Nanobody variants against an MmcQ-like protein

The target is an MmcQ-like protein from Porphyromonas.

Target sequence: MTDIIQVREFCLSLPEATESFPFDDQTLVFKVMGKIFAIIPLDEEKESVALKSTEEVARKIRERYDSNVIPAPHLNKKYWSRIRLQREIPSALVEQLIKHSYCCVVKKLPKYLIKEYPQLLSVDDEAFDF

Starting nanobody, numbered sequentially rather than by an antibody scheme: EVQLQASGGGFVQPGGSLRLSCAASGSRLLLFLMGWFRQAPGKEREFVSAILNSRSSTSYYADSVKGRFTISRDNSKNTVYLQMNSLRAEDTATYYCAPVGLRFTPSGYKYWGQGTQVTVSS

Backbone model:
Amino acid sequence: MTDIIQVREFCLSLPEATESFPFDDQTLVFKVMGKIFAIIPLDEEKESVALKSTEEVARKIRERYDSNVIPAPHLNKKYWSRIRLQREIPSALVEQLIKHSYCCVVKKLPKYLIKEYPQLLSVDDEAFDF
Amino acid sequence: EVQLQASGGGFVQPGGSLRLSCAASGSRLLLFLMGWFRQAPGKEREFVSAILNSRSSTSYYADSVKGRFTISRDNSKNTVYLQMNSLRAEDTATYYCAPVGLRFTPSGYKYWGQGTQVTVSS
């Protein structure tokens, strides 16, 4: 994934994913069952996506990709990172990080939603190879 | 809802230039990726170009128009432009502006207008 169009298309391919502008018209937000799993800022010249992860994954990707992966502004910086969509960031890694963020959010949903929408568990949260 | 108004077509000789305009209003989500499609008689509509409604303004082009056409936006006017240079007979078509869907497919068919005719002829 090399641009925010590809990121958007992938986010919307995930089960029950929706998009909206809940804060303003410059912040594209993706939710599953009302919970945010990805954010695309539209008011920046350089394209990026903010994603949630475990604390361990956030630490490792920020170390590995330095200036291209930073704590997300205005979000819980422990779990939310902003990933700049640059050539140095592998496309497969961005896809893997989107799936990971989705799974982190789904894992904390109330159990009755998982029972009602079992497809929420169909997304594979693969281990990262750092 | 979305309202789209394409204009700027006309007759031009090969090698000439035209500038198309698309005034757009409506849902931010439908206007997120806007672009141009064209349809020649007896052919299916084909993708020409698209631009993101974002500060990055990332743009996309069909191979047949790369280097000759330039898409742009004017945020203050909610208008998308297509500057068409080095026009060829093969560019003759009705041009439509529209929201651009997944994999650069047409979307929002109910919002498409009559389009604007571009005719390239000696």

All structures and binding outcomes here are computed predictions, not measurements.

Binding is evaluated for S54I with L102N, which is predicted to hurt it badly. In the starting design, binder Ser54 in CDR2 rests against target Leu42, and binder Leu102 in CDR3 against target Glu9. Isoleucine may crowd a spot suited to a small residue, but the variant has no reliable pose to show this.

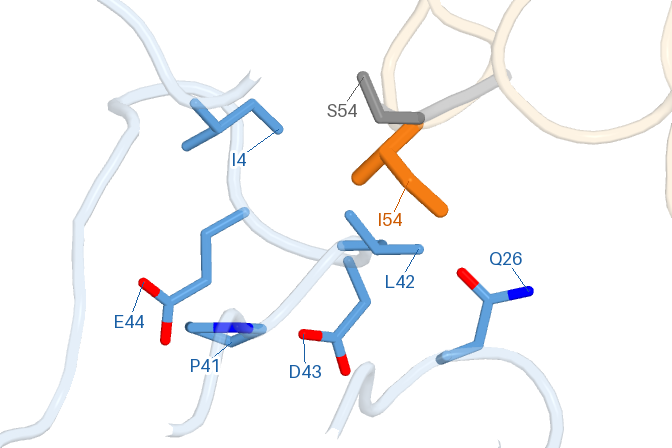
S54I laid onto the earlier pose near target Leu42 and Asp43, with the old side chain gray, the new one orange and target residues blue. In every panel, a dashed line is a polar contact in that particular model; the discussion ignores those that don't recur across predictions.

One would expect the R28N, R55Y, S56R, R103N variant to bind far more weakly than the running best, still the starting design. Beforehand, binder Arg28 in CDR1 meets target Phe21 and Asp25. In CDR2, Arg55 forms a salt bridge with target Glu45 and Ser56 hydrogen-bonds to target Glu47, while the backbone of Arg103 in CDR3 bonds to target Glu9. The new contacts are uncertain, but disturbing the polar pairs in CDR2 is a plausible cost.

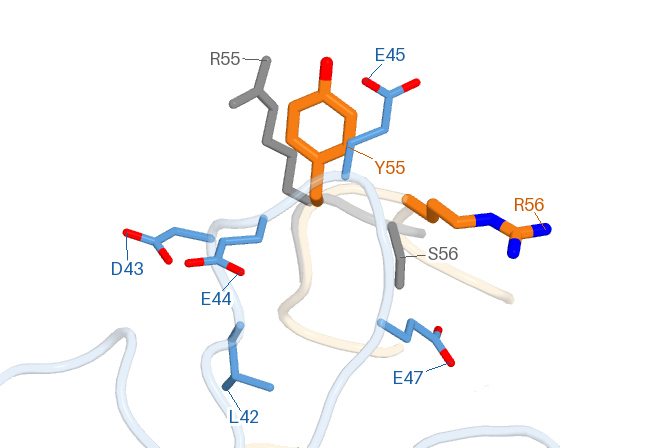
R55Y and S56R beside target Leu42 through Glu45 and Glu47.

Seemingly, the R28S, S56K variant's predicted affinity is far lower than that of the running best. Lysine would complement target Glu47 in charge, yet may be too long to replace the close hydrogen bond of binder Ser56. Serine at binder position 28 offers less surface to target Phe21. No convincing complex emerges to test either idea.

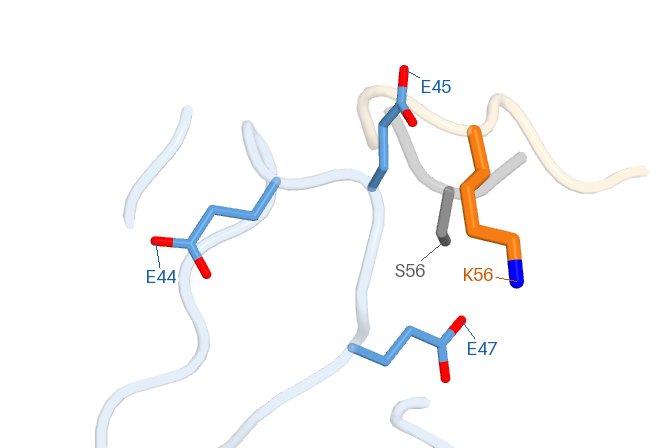
S56K near target Glu44, Glu45 and Glu47.

G101N with R103Y sharply weakens modelled binding. In the running best, Gly101 in CDR3 only grazes target Glu9, to which binder Arg103 bonds through its backbone. The edits might reshape the loop and displace that bond, though the variant's placement is unresolved.

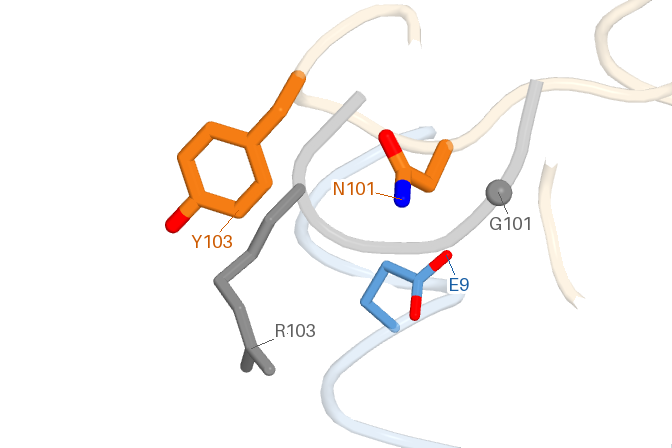
G101N and R103Y around target Glu9.

Binding is evaluated for R28F, S54D, G101S and R103G, which together are predicted to hurt it severely. Phenylalanine could in principle stack on target Phe21, but aspartate at binder position 54 brings negative charge near target Asp43 and Glu44. Repulsion is only a guess, since all three binder loops change and no dependable pose results.

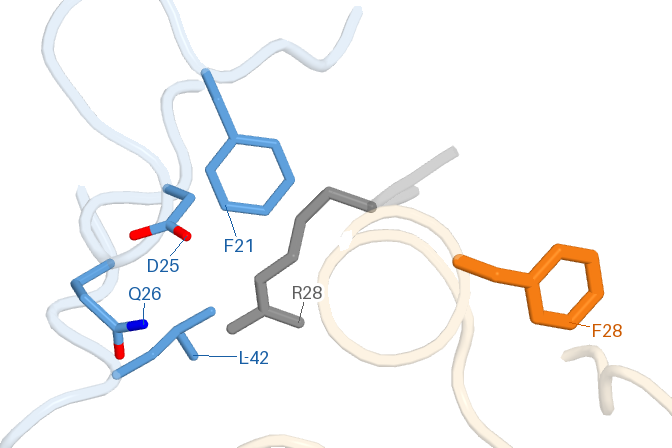
R28F laid onto the earlier pose near target Phe21 and Asp25.

The R28K, F32G, L52F, R55N variant would be expected to bind much more weakly than the running best. Binder Phe32 in CDR1 lies against target Ile5, Arg8, Leu28 and Leu42, and binder Leu52 in CDR2 covers target Ile4 and Ile5. Glycine removes nonpolar surface, phenylalanine adds bulk, and asparagine cannot form the salt bridge to target Glu45. With no trustworthy structure, any of these could matter.

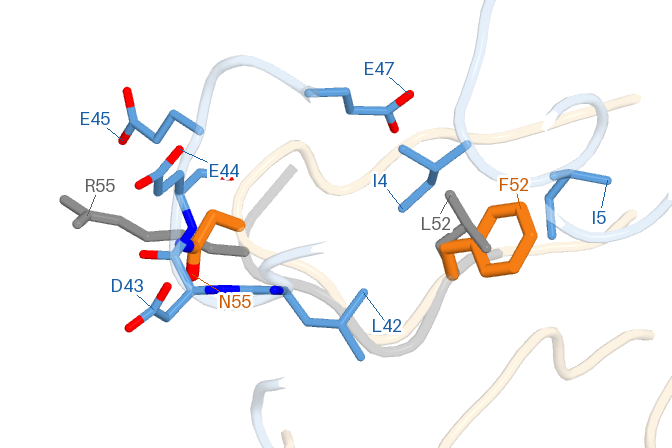
R55N and L52F laid onto the earlier pose near target Ile4, Ile5 and Leu42 through Glu45.

For L29G, L33F, R55Y and S56P, computed affinity appears far below that of the running best, and the binding mode is undefined. In CDR1, Leu29 originally touches target Glu19 and Phe21, and Leu33 touches target Ile5. Glycine gives up the former packing, while tyrosine and proline lack the charge and hydroxyl, respectively, that engage target Glu45 and Glu47.

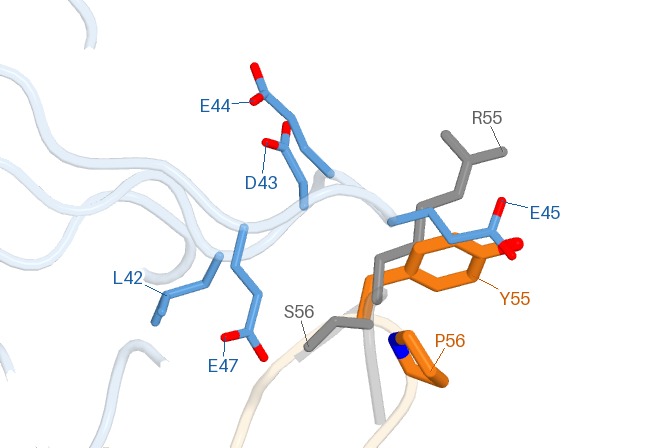
R55Y and S56P beside target Leu42 through Glu45 and Glu47.

Combining R28S, L33Y, T58N and L102Y greatly weakens predicted binding. Thr58 in CDR2 is another hydrogen-bond partner of target Glu47, and asparagine may not reproduce its geometry. The tyrosines put broad rings where leucines meet target Ile5 and Glu9. Crowding is possible, but the variant cannot be placed reliably.

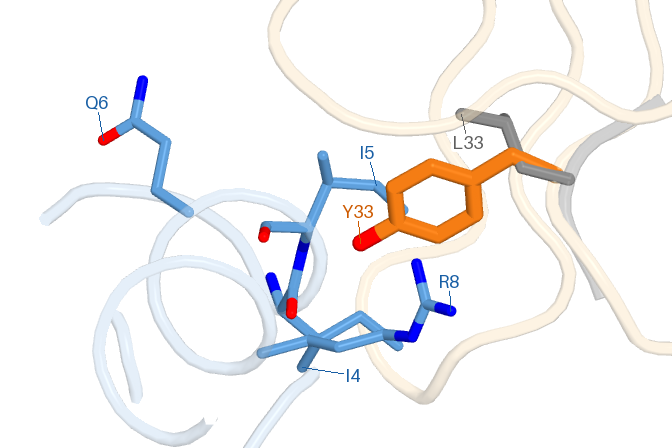
L33Y laid onto the earlier pose near target Ile4, Ile5, Gln6 and Arg8.

Binding is evaluated for L33F with G101N, and the prediction is a large loss. Both edits add bulk, one against target Ile5 and the other beside target Glu9. Space may be limited at either site, although no clear pose confirms it.

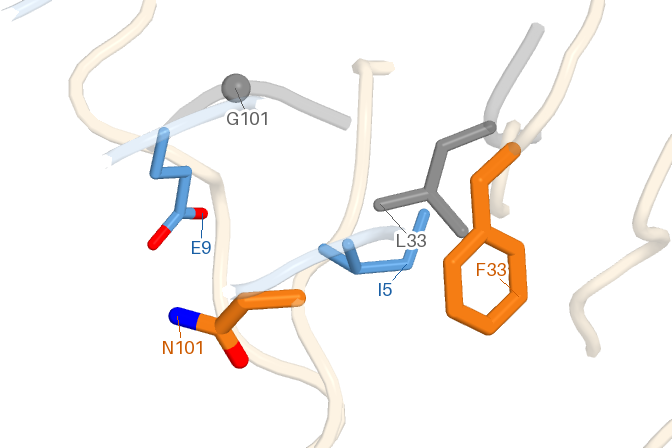
L33F and G101N with target Ile5 and Glu9.

One would expect the F32P, L33Y variant to bind much less tightly than the running best. Both original binder residues touch target Ile5. The new contacts are unknown, but proline removes an aromatic ring and constrains the backbone, which could distort CDR1 beside the enlarged position 33.

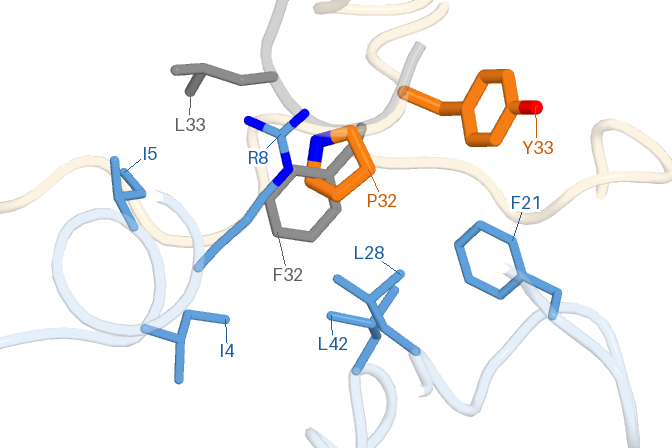
F32P and L33Y near target Ile5, Arg8, Leu28 and Leu42.

Seemingly, the L102K, G108E variant's predicted affinity is higher than that of the running best. Where binder Leu102 leans on target Glu9, Lys102 lies against target Leu12 and hydrogen-bonds to its backbone, a role suited to a long chain ending in an amine. Glu108 in CDR3 makes no lasting contact, though its contribution cannot be separated. Elsewhere, binder Phe32 trades target Leu42 for Glu19 and Phe21, and binder Leu33 gains target Arg8. Binder Arg55 loses its salt bridge, and framework Tyr60 its packing on target Asp3. Both edits are carried forward.

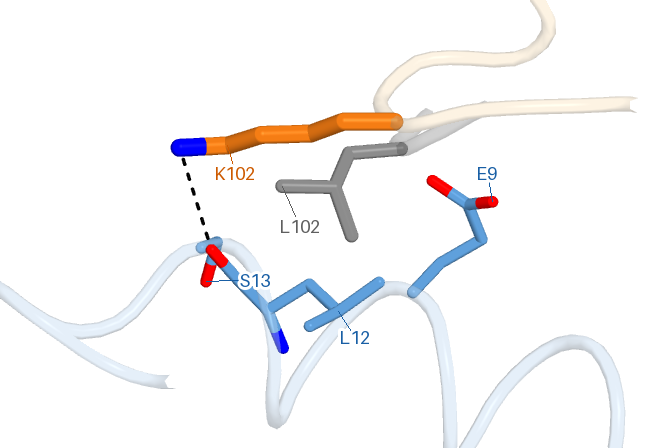
L102K near target Glu9, Leu12 and Ser13, with the old binder laid onto the new pose.

L33E with S56R strongly weakens modelled binding relative to the new running best. Binder Leu33 contacts target Ile5 and Arg8. Glutamate might pair with that arginine, but burying a charge against isoleucine is probably costly. S56R also removes a hydroxyl that bonds to target Glu47. No credible pose distinguishes these explanations.

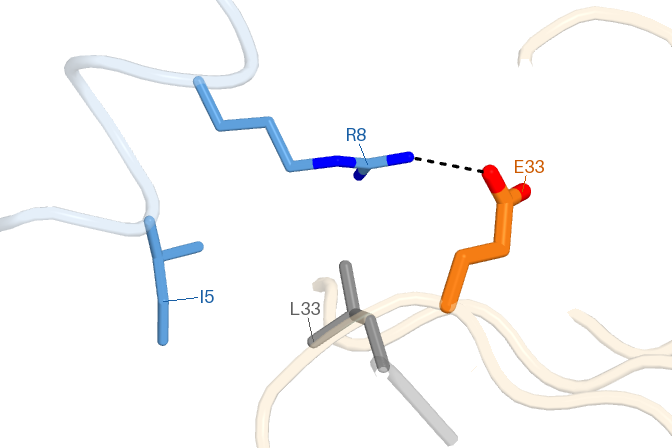
L33E beside target Ile5 and Arg8.

Binding is evaluated for F32H, R55K, S59G and R103N, which together are predicted neither to help nor to hurt appreciably. Binder Lys55 keeps the backbone bond to target Leu42 and the packing along Asp43 to Glu45. Binder Asn103 keeps the backbone bond to target Glu9, so neither bond requires arginine. Gly59 in CDR2, like the serine, only brushes target Ile5. Binder His32 holds none of the phenylalanine's contacts steadily, and binder Arg28 leaves target Phe21 and Asp25. New packing of binder Leu31 on target Asp25 and binder Leu52 on target Leu42 may compensate. The edits are not kept.

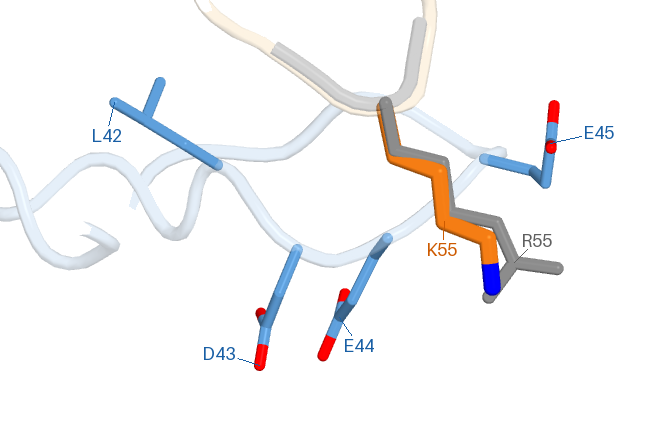
R55K along target Leu42, Asp43, Glu44 and Glu45.

One would expect the N53R, R103G variant to bind more tightly than the running best. Asn53 in CDR2 hardly reaches target Leu42, whereas the longer Arg53 hydrogen-bonds to the backbone of target Asp25. Binder Gly103 retains the bond to target Glu9 without a side chain. Binder Arg28 exchanges its earlier contacts for a salt bridge with target Asp25, while binder Leu29 gains target Asp25 and binder Leu52 gains target Leu42. Better engagement around Asp25 may explain the result, although neither edit is isolated. Both are carried forward.

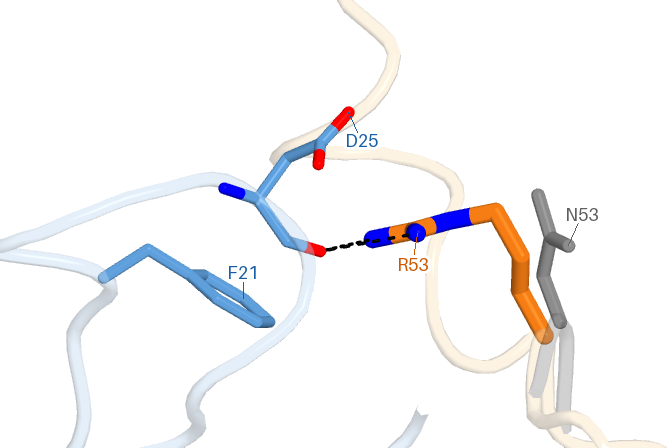
N53R near target Phe21 and Asp25.

The A50P, L52R, R55H, K102R variant's computed affinity appears far lower than that of the running best. In CDR2, proline restricts a position that just skims target Ile5, and Arg52 puts charge where leucine covers target Ile4, Ile5 and Leu42. Binder His55 is unlikely to keep the salt bridge to target Glu45, present again in the running best. Whether binder Arg102 could hold target Leu12 as lysine does is unknown, because the complex is poorly defined.

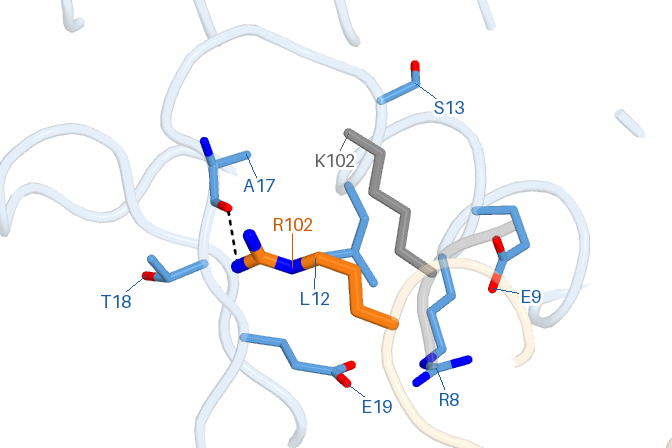
K102R near target Glu9, Leu12 and Ser13.

Combining R28T, L30S, F32L and S107A improves predicted binding. Binder Thr28 replaces the salt bridge with packing against target Phe21 and Asp25. Binder Leu32, smaller but still nonpolar, keeps target Arg8 and Leu28 and releases Glu19 and Phe21. Positions 30 in CDR1 and 107 in CDR3 have no persistent contact before or after. Binder Leu29 trades target Asp25 for Glu19, while binder Leu33 and Leu52 lose target Arg8 and Leu42, respectively. A more compact CDR1 may fit better, but the contacts do not clearly explain the gain. All four edits are kept.

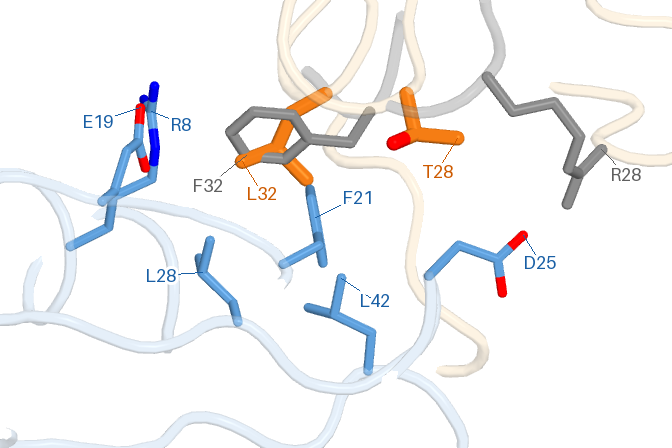
F32L and R28T near target Arg8, Phe21, Asp25 and Leu28.

The overall best carries R28T, L30S, F32L, N53R, L102K, R103G, S107A and G108E. It has a confidently modelled interface and is predicted to bind far better than the starting design.

Final sequence: EVQLQASGGGFVQPGGSLRLSCAASGSTLSLLLMGWFRQAPGKEREFVSAILRSRSSTSYYADSVKGRFTISRDNSKNTVYLQMNSLRAEDTATYYCAPVGKGFTPAEYKYWGQGTQVTVSS

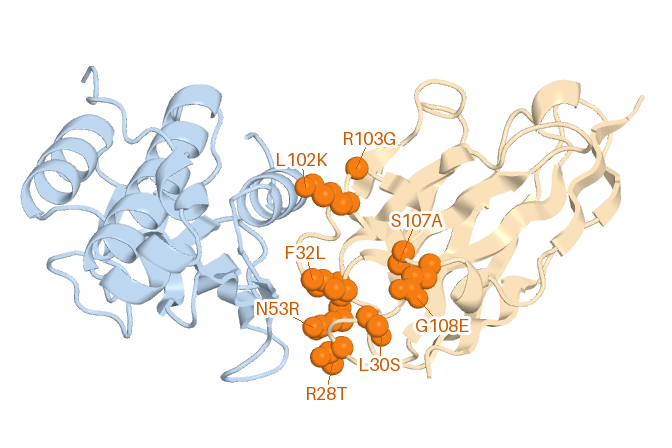
The whole final complex, with the target pale blue, the binder pale orange and side chains that differ from the start as orange spheres.

The predictions favor moderately sized, largely nonpolar binder side chains over the target's hydrophobic patches. Leu33 and Leu52 cover target Ile5, joined by binder Phe104. Binder Leu32 meets target Arg8 and Leu28, and binder Thr28 and Leu29 meet target Phe21.

Along the target's acidic loop, they favor a long, positive side chain at binder position 55 and small hydroxyl residues around it: Ser54 against target Leu42, and Ser56 and Thr58 bonded to target Glu47. A long donor at binder position 53 reaches the backbone of target Asp25, while glycine suffices at 103 for the backbone bond to target Glu9. Binder Lys102 accompanies a predicted gain, though its contact with target Leu12 is not among those of the final interface.

The predictions disfavor variants with aromatic or charged residues at binder positions 33 and 52, glycine or proline at 32, loss of the positive charge at 55, or replacements for Ser54, Ser56 or Gly101. Each of these comes with other edits, so they are patterns to avoid rather than established single-residue effects.